# Fitting a nanobody to a CGNR zinc finger protein

This site asks a binder to deal with charged and nonpolar surface at once. The target, a zinc finger CGNR domain-containing protein from Amycolatopsis, presents helices and loops in which aspartates and arginines lie among aromatic rings. Covering a ring can release ordered water, but covering a charge is costly unless the binder supplies a partner for it.

Target sequence: MTWEKDRPAAAEFHRVPAPLVPVFDFVNTLDARSFGGRSTSDDLADWLGEHTEDEAALAVRLRTALRQLTEANRDGTTKNPAGFAALAAELPLEARVRGLAPVDGGCRGRLEELLASVVIATADGSWARMKTCGAPDCQWVFYDHSKPRNARWCSTAGCGNRMKTRAYRARG

Starting nanobody (VHH): QLQLVESGGGLVQAGGSMRLSCAASGTSSFSKMGWHRQAPGKQRELVAKIFGGTTKYDDSVKGRFTISRDNTKNTVYLQMNSLKVEDTAVYYCAARPRRKGQEDYWGQGTQVTVSS

All structures and binding effects here come from a structure prediction model, not from experiments. Numbering runs sequentially along each chain, without an antibody scheme.

In the starting complex, binder Lys32, Lys49, Arg96 and Arg98 pair with target aspartates, while binder Phe51 lies against the target's helices. Each variant is built on and compared with the template, meaning the best design so far. Substitutions are always in the binder.

## 1. G52Y

Gly52, in CDR2, hydrogen-bonds through its backbone to target Arg110. With tyrosine here, the modelled interface deteriorates sharply. The model cannot place the nanobody reliably, perhaps because a large ring does not fit where the backbone comes so close to the target.

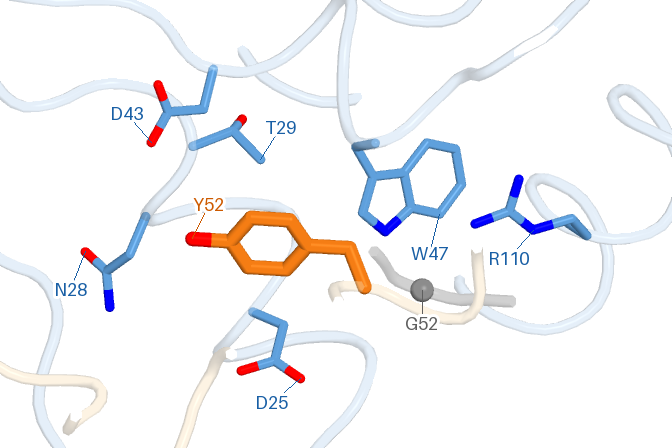
G52Y near target Trp47 and Arg110, with the old residue in gray, the new side chain in orange and target residues in blue. Only one of the repeated predictions is pictured each time, with dashes for its possible hydrogen bonds; the description keeps to bonds found in a majority of the models.

## 2. R98V

Arg98, in CDR3, lies against target Phe24 and Asp25 and forms a salt bridge with the latter. Valine is strongly disfavored by the calculation, and no dependable binding geometry emerges. Arginine offers a long stem for packing and a charged tip for the carboxylate, and a short, branched side chain probably replaces neither.

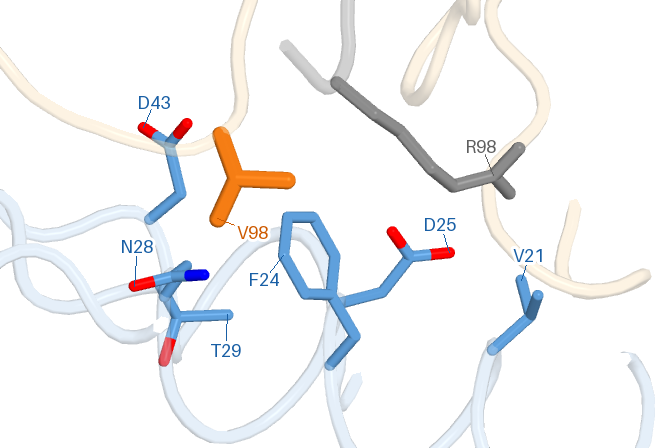
R98V laid onto the template's pose, beside target Phe24 and Asp25.

## 3. G52N + R98H

This variant alters both the glycine that bonds to target Arg110 and the arginine that pairs with target Asp25. It is far less likely to bind, by the model, which finds no convincing placement. The two effects cannot be separated, although histidine, shorter and mostly uncharged, is plausibly a poor partner for the aspartate.

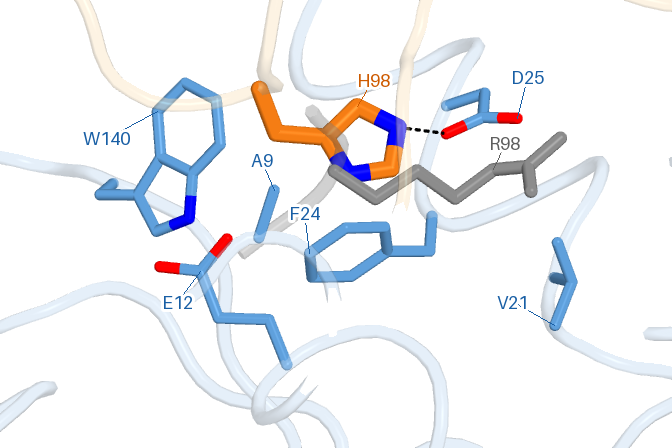
R98H with target Val21, Phe24 and Asp25.

## 4. K100P

Lys100, in CDR3, only grazes target Arg33, Trp140 and Ser155. With proline, the modelled interface improves, and this variant becomes the template. The nanobody shifts, and Pro100 settles against target Trp140 and Cys154. A compact nonpolar ring likely suits that patch better than a flexible, charged chain, and proline may also restrain the loop.

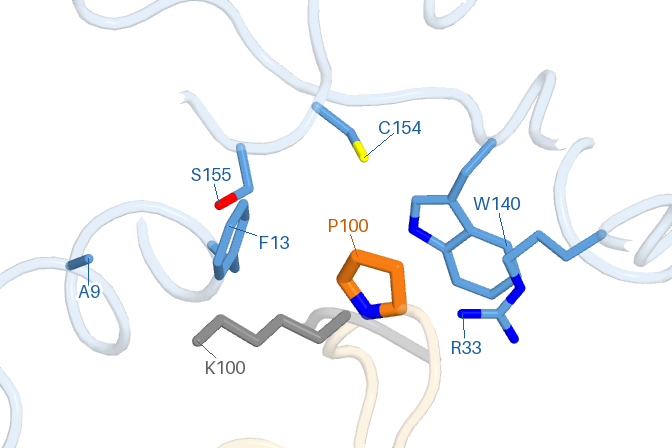
K100P with target Arg33, Trp140, Cys154 and Ser155.

## 5. S28Y + T54V

Ser28, in CDR1, has no consistent partner, while Thr54, in CDR2, hydrogen-bonds to target Arg110 and the backbone of target Trp47. The variant is expected to be a stronger binder, so both substitutions enter the template.

In the shifted complex, Tyr28 also lacks a lasting contact, and Val54 only brushes target Asp46, Trp47, Gly49 and Arg110. The threonine's hydrogen bonds appear dispensable, but the contacts do not explain the gain, and neither substitution can be credited alone.

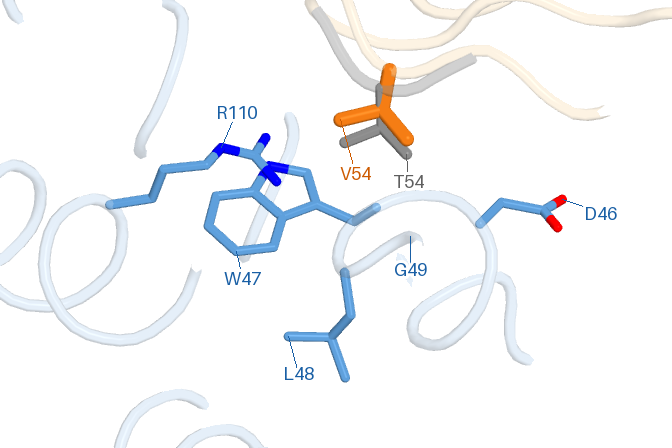
T54V with target Asp46, Trp47, Gly49 and Arg110.

## 6. G52S

In the current template, Gly52 makes only marginal contact with target Arg110. Serine leaves the prediction about level and is not kept. The binder repositions, with Ser52 hydrogen-bonding to target Trp47 and, through its backbone, to Arg110. These bonds may merely repay the cost of removing water from polar groups. The contrast with tyrosine, though on a different template, suggests a size limit here.

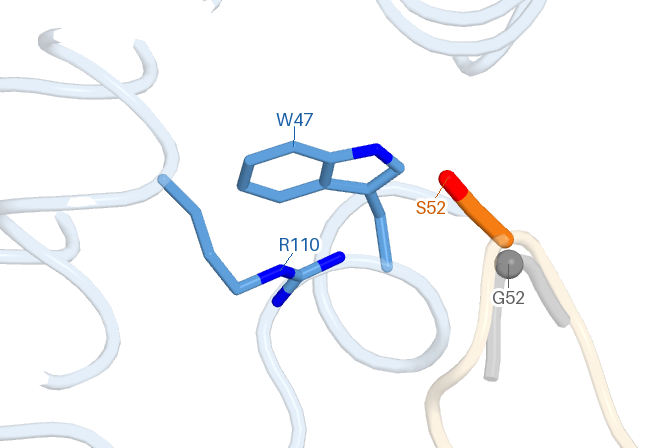
G52S beside target Trp47 and Arg110.

## 7. R98M + R99Q

Arg98 engages target Phe24 and Asp25, and its neighbor Arg99 rests on target His14. The calculation heavily disfavors this pair and gives no trustworthy complex. Methionine keeps much of arginine's reach without its charge, so the lost salt bridge is a reasonable suspect, though R99Q may contribute.

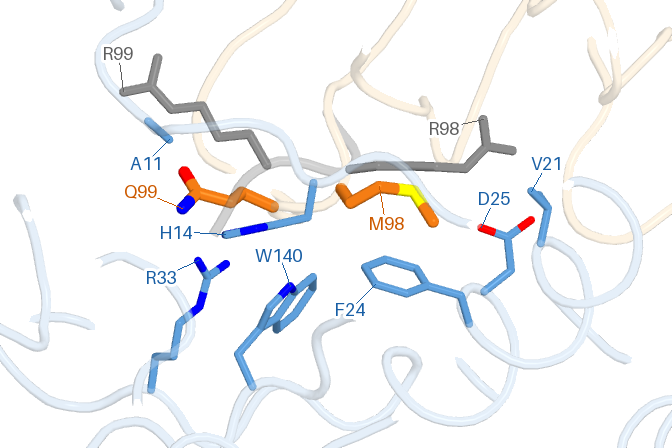
R98M + R99Q with target His14, Phe24 and Asp25.

## 8. Y28V + R99S

Tyr28 has no regular partner, whereas Arg99 contacts target His14. Predicted binding is essentially unchanged, and the template stays. Val28 remains unengaged, Ser99 skims target His14 and Arg33, and as the nanobody moves, its Gly101 backbone gains a hydrogen bond to target Arg38. Unless these changes offset each other, Arg99 seems replaceable, which points toward R98M as the main problem in the previous variant.

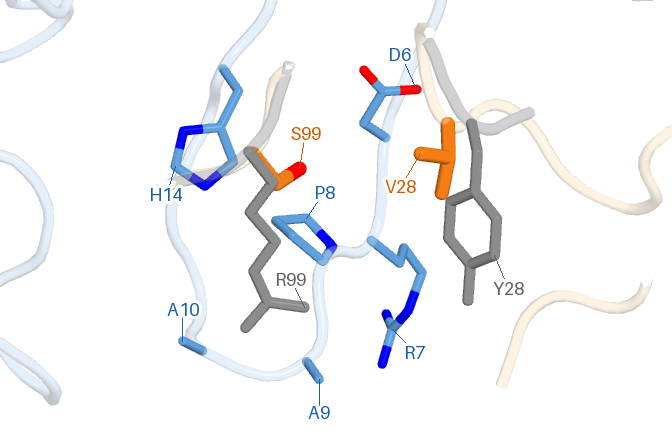
Y28V + R99S with target Arg7, Ala10 and His14.

## 9. K56Y

Lys56, in CDR2, makes no sustained contact with the target. The model finds the tyrosine variant about as likely to bind, so lysine is retained. Tyr56 finds no partner either, which suggests that this position lies outside the working interface.

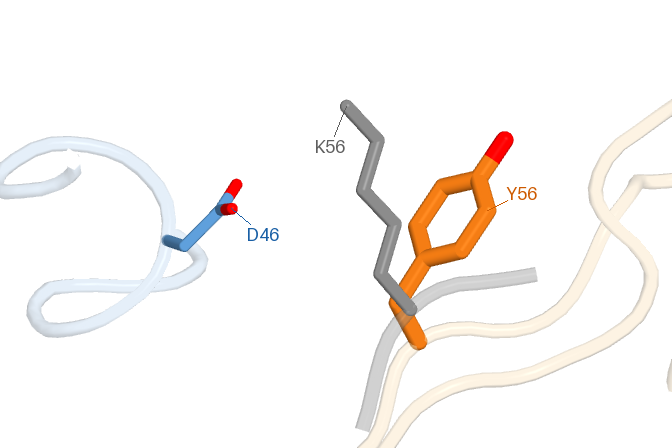
K56Y with target Asp46.

## 10. S29I

Ser29, in CDR1, has no persistent target contact. The isoleucine variant is expected to be a weaker binder and is dropped. Ile29 just reaches target His14. A mostly exposed hydrophobic group may be a poor trade for serine, but so faint a contact does not establish the cause.

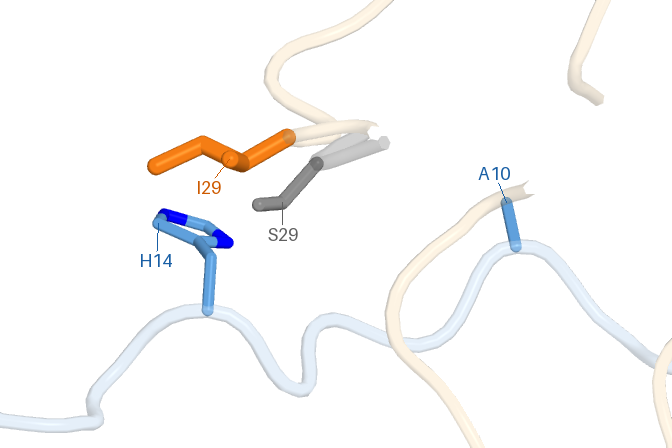
S29I with target Ala10 and His14.

## 11. R98Y

Tyrosine replaces the arginine that lies along target Phe24 and pairs with target Asp25. By the model, binding becomes much less likely, and the nanobody has no well-defined position. An aromatic ring could in principle pack against phenylalanine, but it apparently cannot make up for arginine's flexible reach and positive charge.

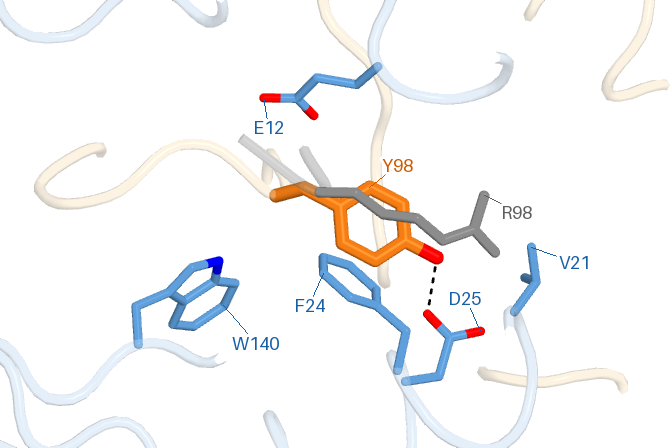
R98Y with target Phe24, Asp25 and Trp140.

## 12. R96E

Arg96, in CDR3, forms a salt bridge with target Asp43. When its charge is reversed, the modelled interface deteriorates, so arginine stays. Glu96 puts a carboxylate close to Asp43, and repulsion in place of attraction is the likely cause. The binder shifts and its Thr27 comes to rest on target His14, without recovering the loss.

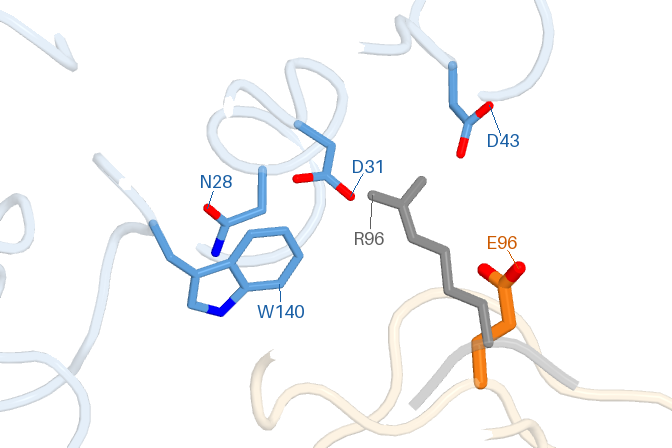
R96E with target Asn28, Asp31 and Asp43.

## 13. Y28R

Tyr28 has no stable contact with the target in this template. Arginine is disfavored by the calculation and is not adopted. Arg28 makes no steady contact either, so direct interactions leave the result unexplained. Longer-range electrostatics or a change in CDR1 shape are possibilities.

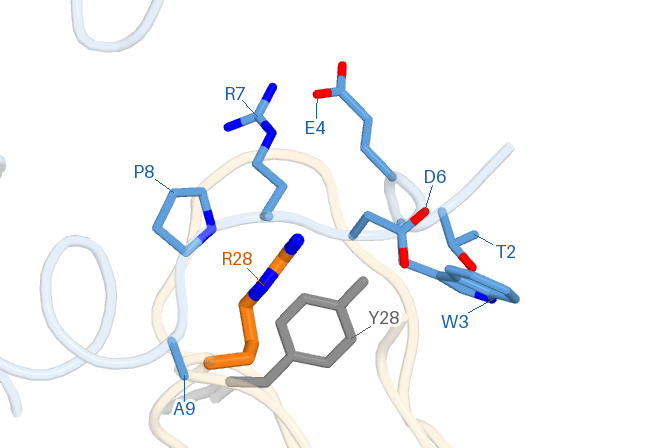
Y28R with the target's N-terminal stretch, including Trp3, Asp6 and Arg7.

## 14. S31Y + E103D

Ser31, in CDR1, lightly touches target Asp25, and Glu103, in CDR3, forms a salt bridge with target Arg38. This variant is expected to be a much weaker binder.

In the rearranged complex, Tyr31 presses against target Asp25 and hydrogen-bonds to target Asp43, while Asp103 loses the bridge and only grazes target Arg7. The tyrosine may crowd aspartates that already have binder partners, or the shorter acid may fall short of Arg38. Either or both could be responsible.

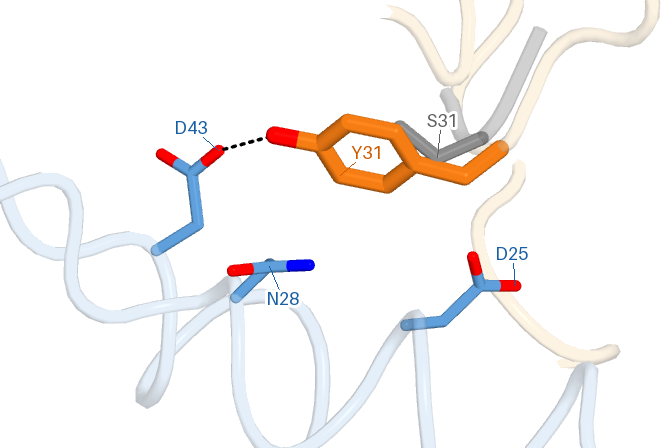
S31Y with target Asp25, Asn28 and Asp43.

## 15. R98I

Here isoleucine takes the place of Arg98, the partner of target Phe24 and Asp25. The modelled interface deteriorates severely, leaving no credible docked arrangement. As with valine, histidine, methionine and tyrosine, the simplest reading is that the position needs a long side chain ending in a positive charge.

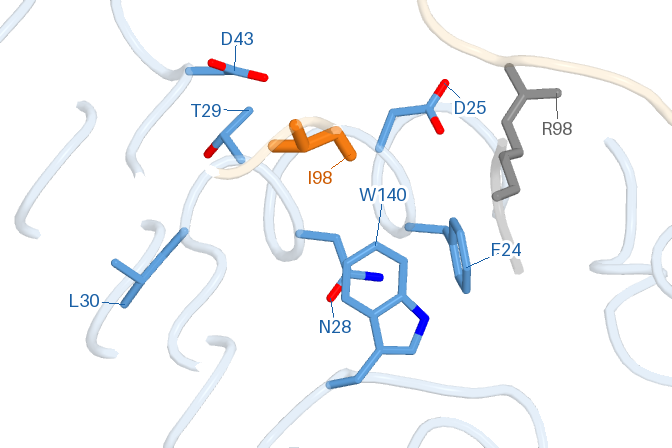
R98I laid onto the template's pose, with target Phe24, Asp25 and Asn28.

## 16. F51H

Phe51, in CDR2, sits against target Asp25, Thr29, Asp46 and Trp47. The calculation strongly disfavors histidine and cannot settle on a binding mode. Although both side chains are flat rings, imidazole is smaller and more polar, so it probably covers this surface less well and costs more to bury.

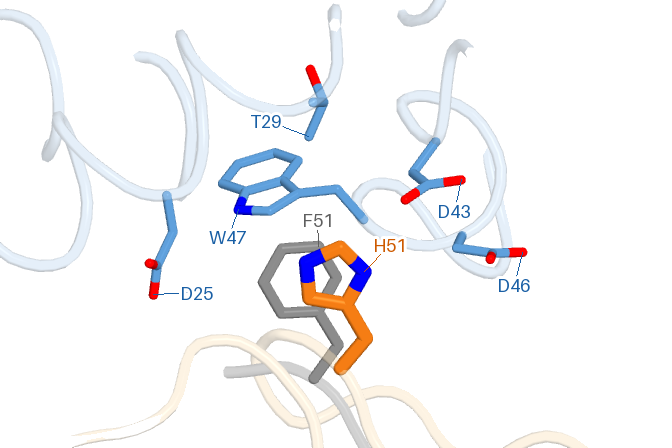
F51H with target Asp25, Thr29, Asp46 and Trp47.

## 17. P97L

Pro97 lies between binder Arg96 and Arg98 and has no regular target contact of its own. The leucine variant is more likely to bind, by the model, and becomes the template. Leu97 has no steady partner either, so the benefit is presumably indirect. Releasing proline's backbone constraint might help the flanking arginines sit against their aspartates.

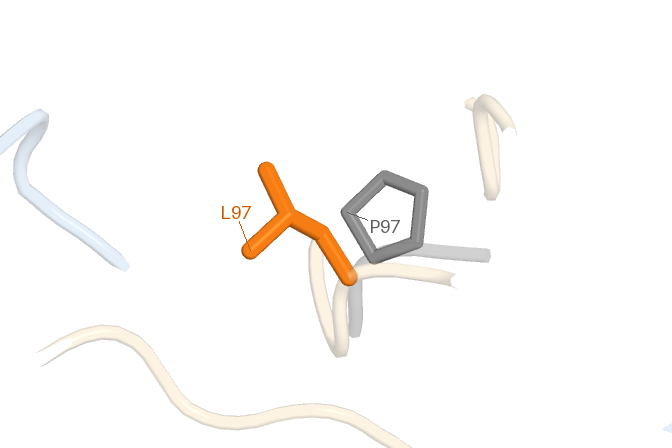
P97L, with no target residue close enough to be drawn.

## The best design and what the target asks for

The best design is variant 17, which carries S28Y + T54V + P97L + K100P. The calculation favors it by a wide margin over the start, although confidence in its predicted interface is only moderate.

Final sequence: QLQLVESGGGLVQAGGSMRLSCAASGTYSFSKMGWHRQAPGKQRELVAKIFGGVTKYDDSVKGRFTISRDNTKNTVYLQMNSLKVEDTAVYYCAARLRRPGQEDYWGQGTQVTVSS

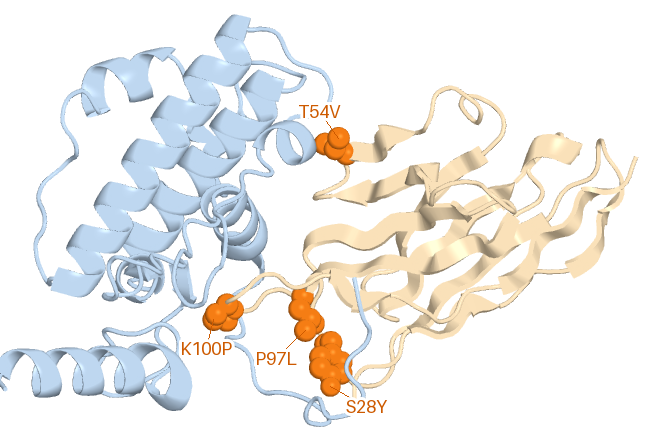
The whole final complex, with the target in pale blue, the binder in pale orange and side chains that differ from the start as orange spheres.

In this complex, binder Tyr28 now lies against target Ala10 and Phe13 and hydrogen-bonds to the Ala10 backbone, while binder Ser29 also meets Phe13. Binder Arg99 sits near target Arg7, a possible source of repulsion.

Above all, the predictions favor positive side chains facing the target's aspartates. Binder Arg98 on target Asp25 is the clearest case, since every variant lacking it fares far worse, and Arg96 is preferred over an acid opposite target Asp43. Binder Lys32 bridges to target Asp43 and Asp46, and binder Lys49 to Asp46, though neither lysine is varied here. Binder Glu103 supplies the opposite charge for target Arg7 and Arg38.

Alongside these charges, the model favors nonpolar rings on the target's tryptophans: binder Phe51 against Trp47, and binder Pro100 against Trp140 and Cys154. Elsewhere in the binder, it prefers leucine to proline at 97, a small residue at 52, and Tyr28 with Val54 as a pair, while positions 56 and 99 appear more permissive. The predictions argue against a polar ring at 51, a bulky one at 52, arginine at 28, isoleucine at 29, and Tyr31 combined with Asp103.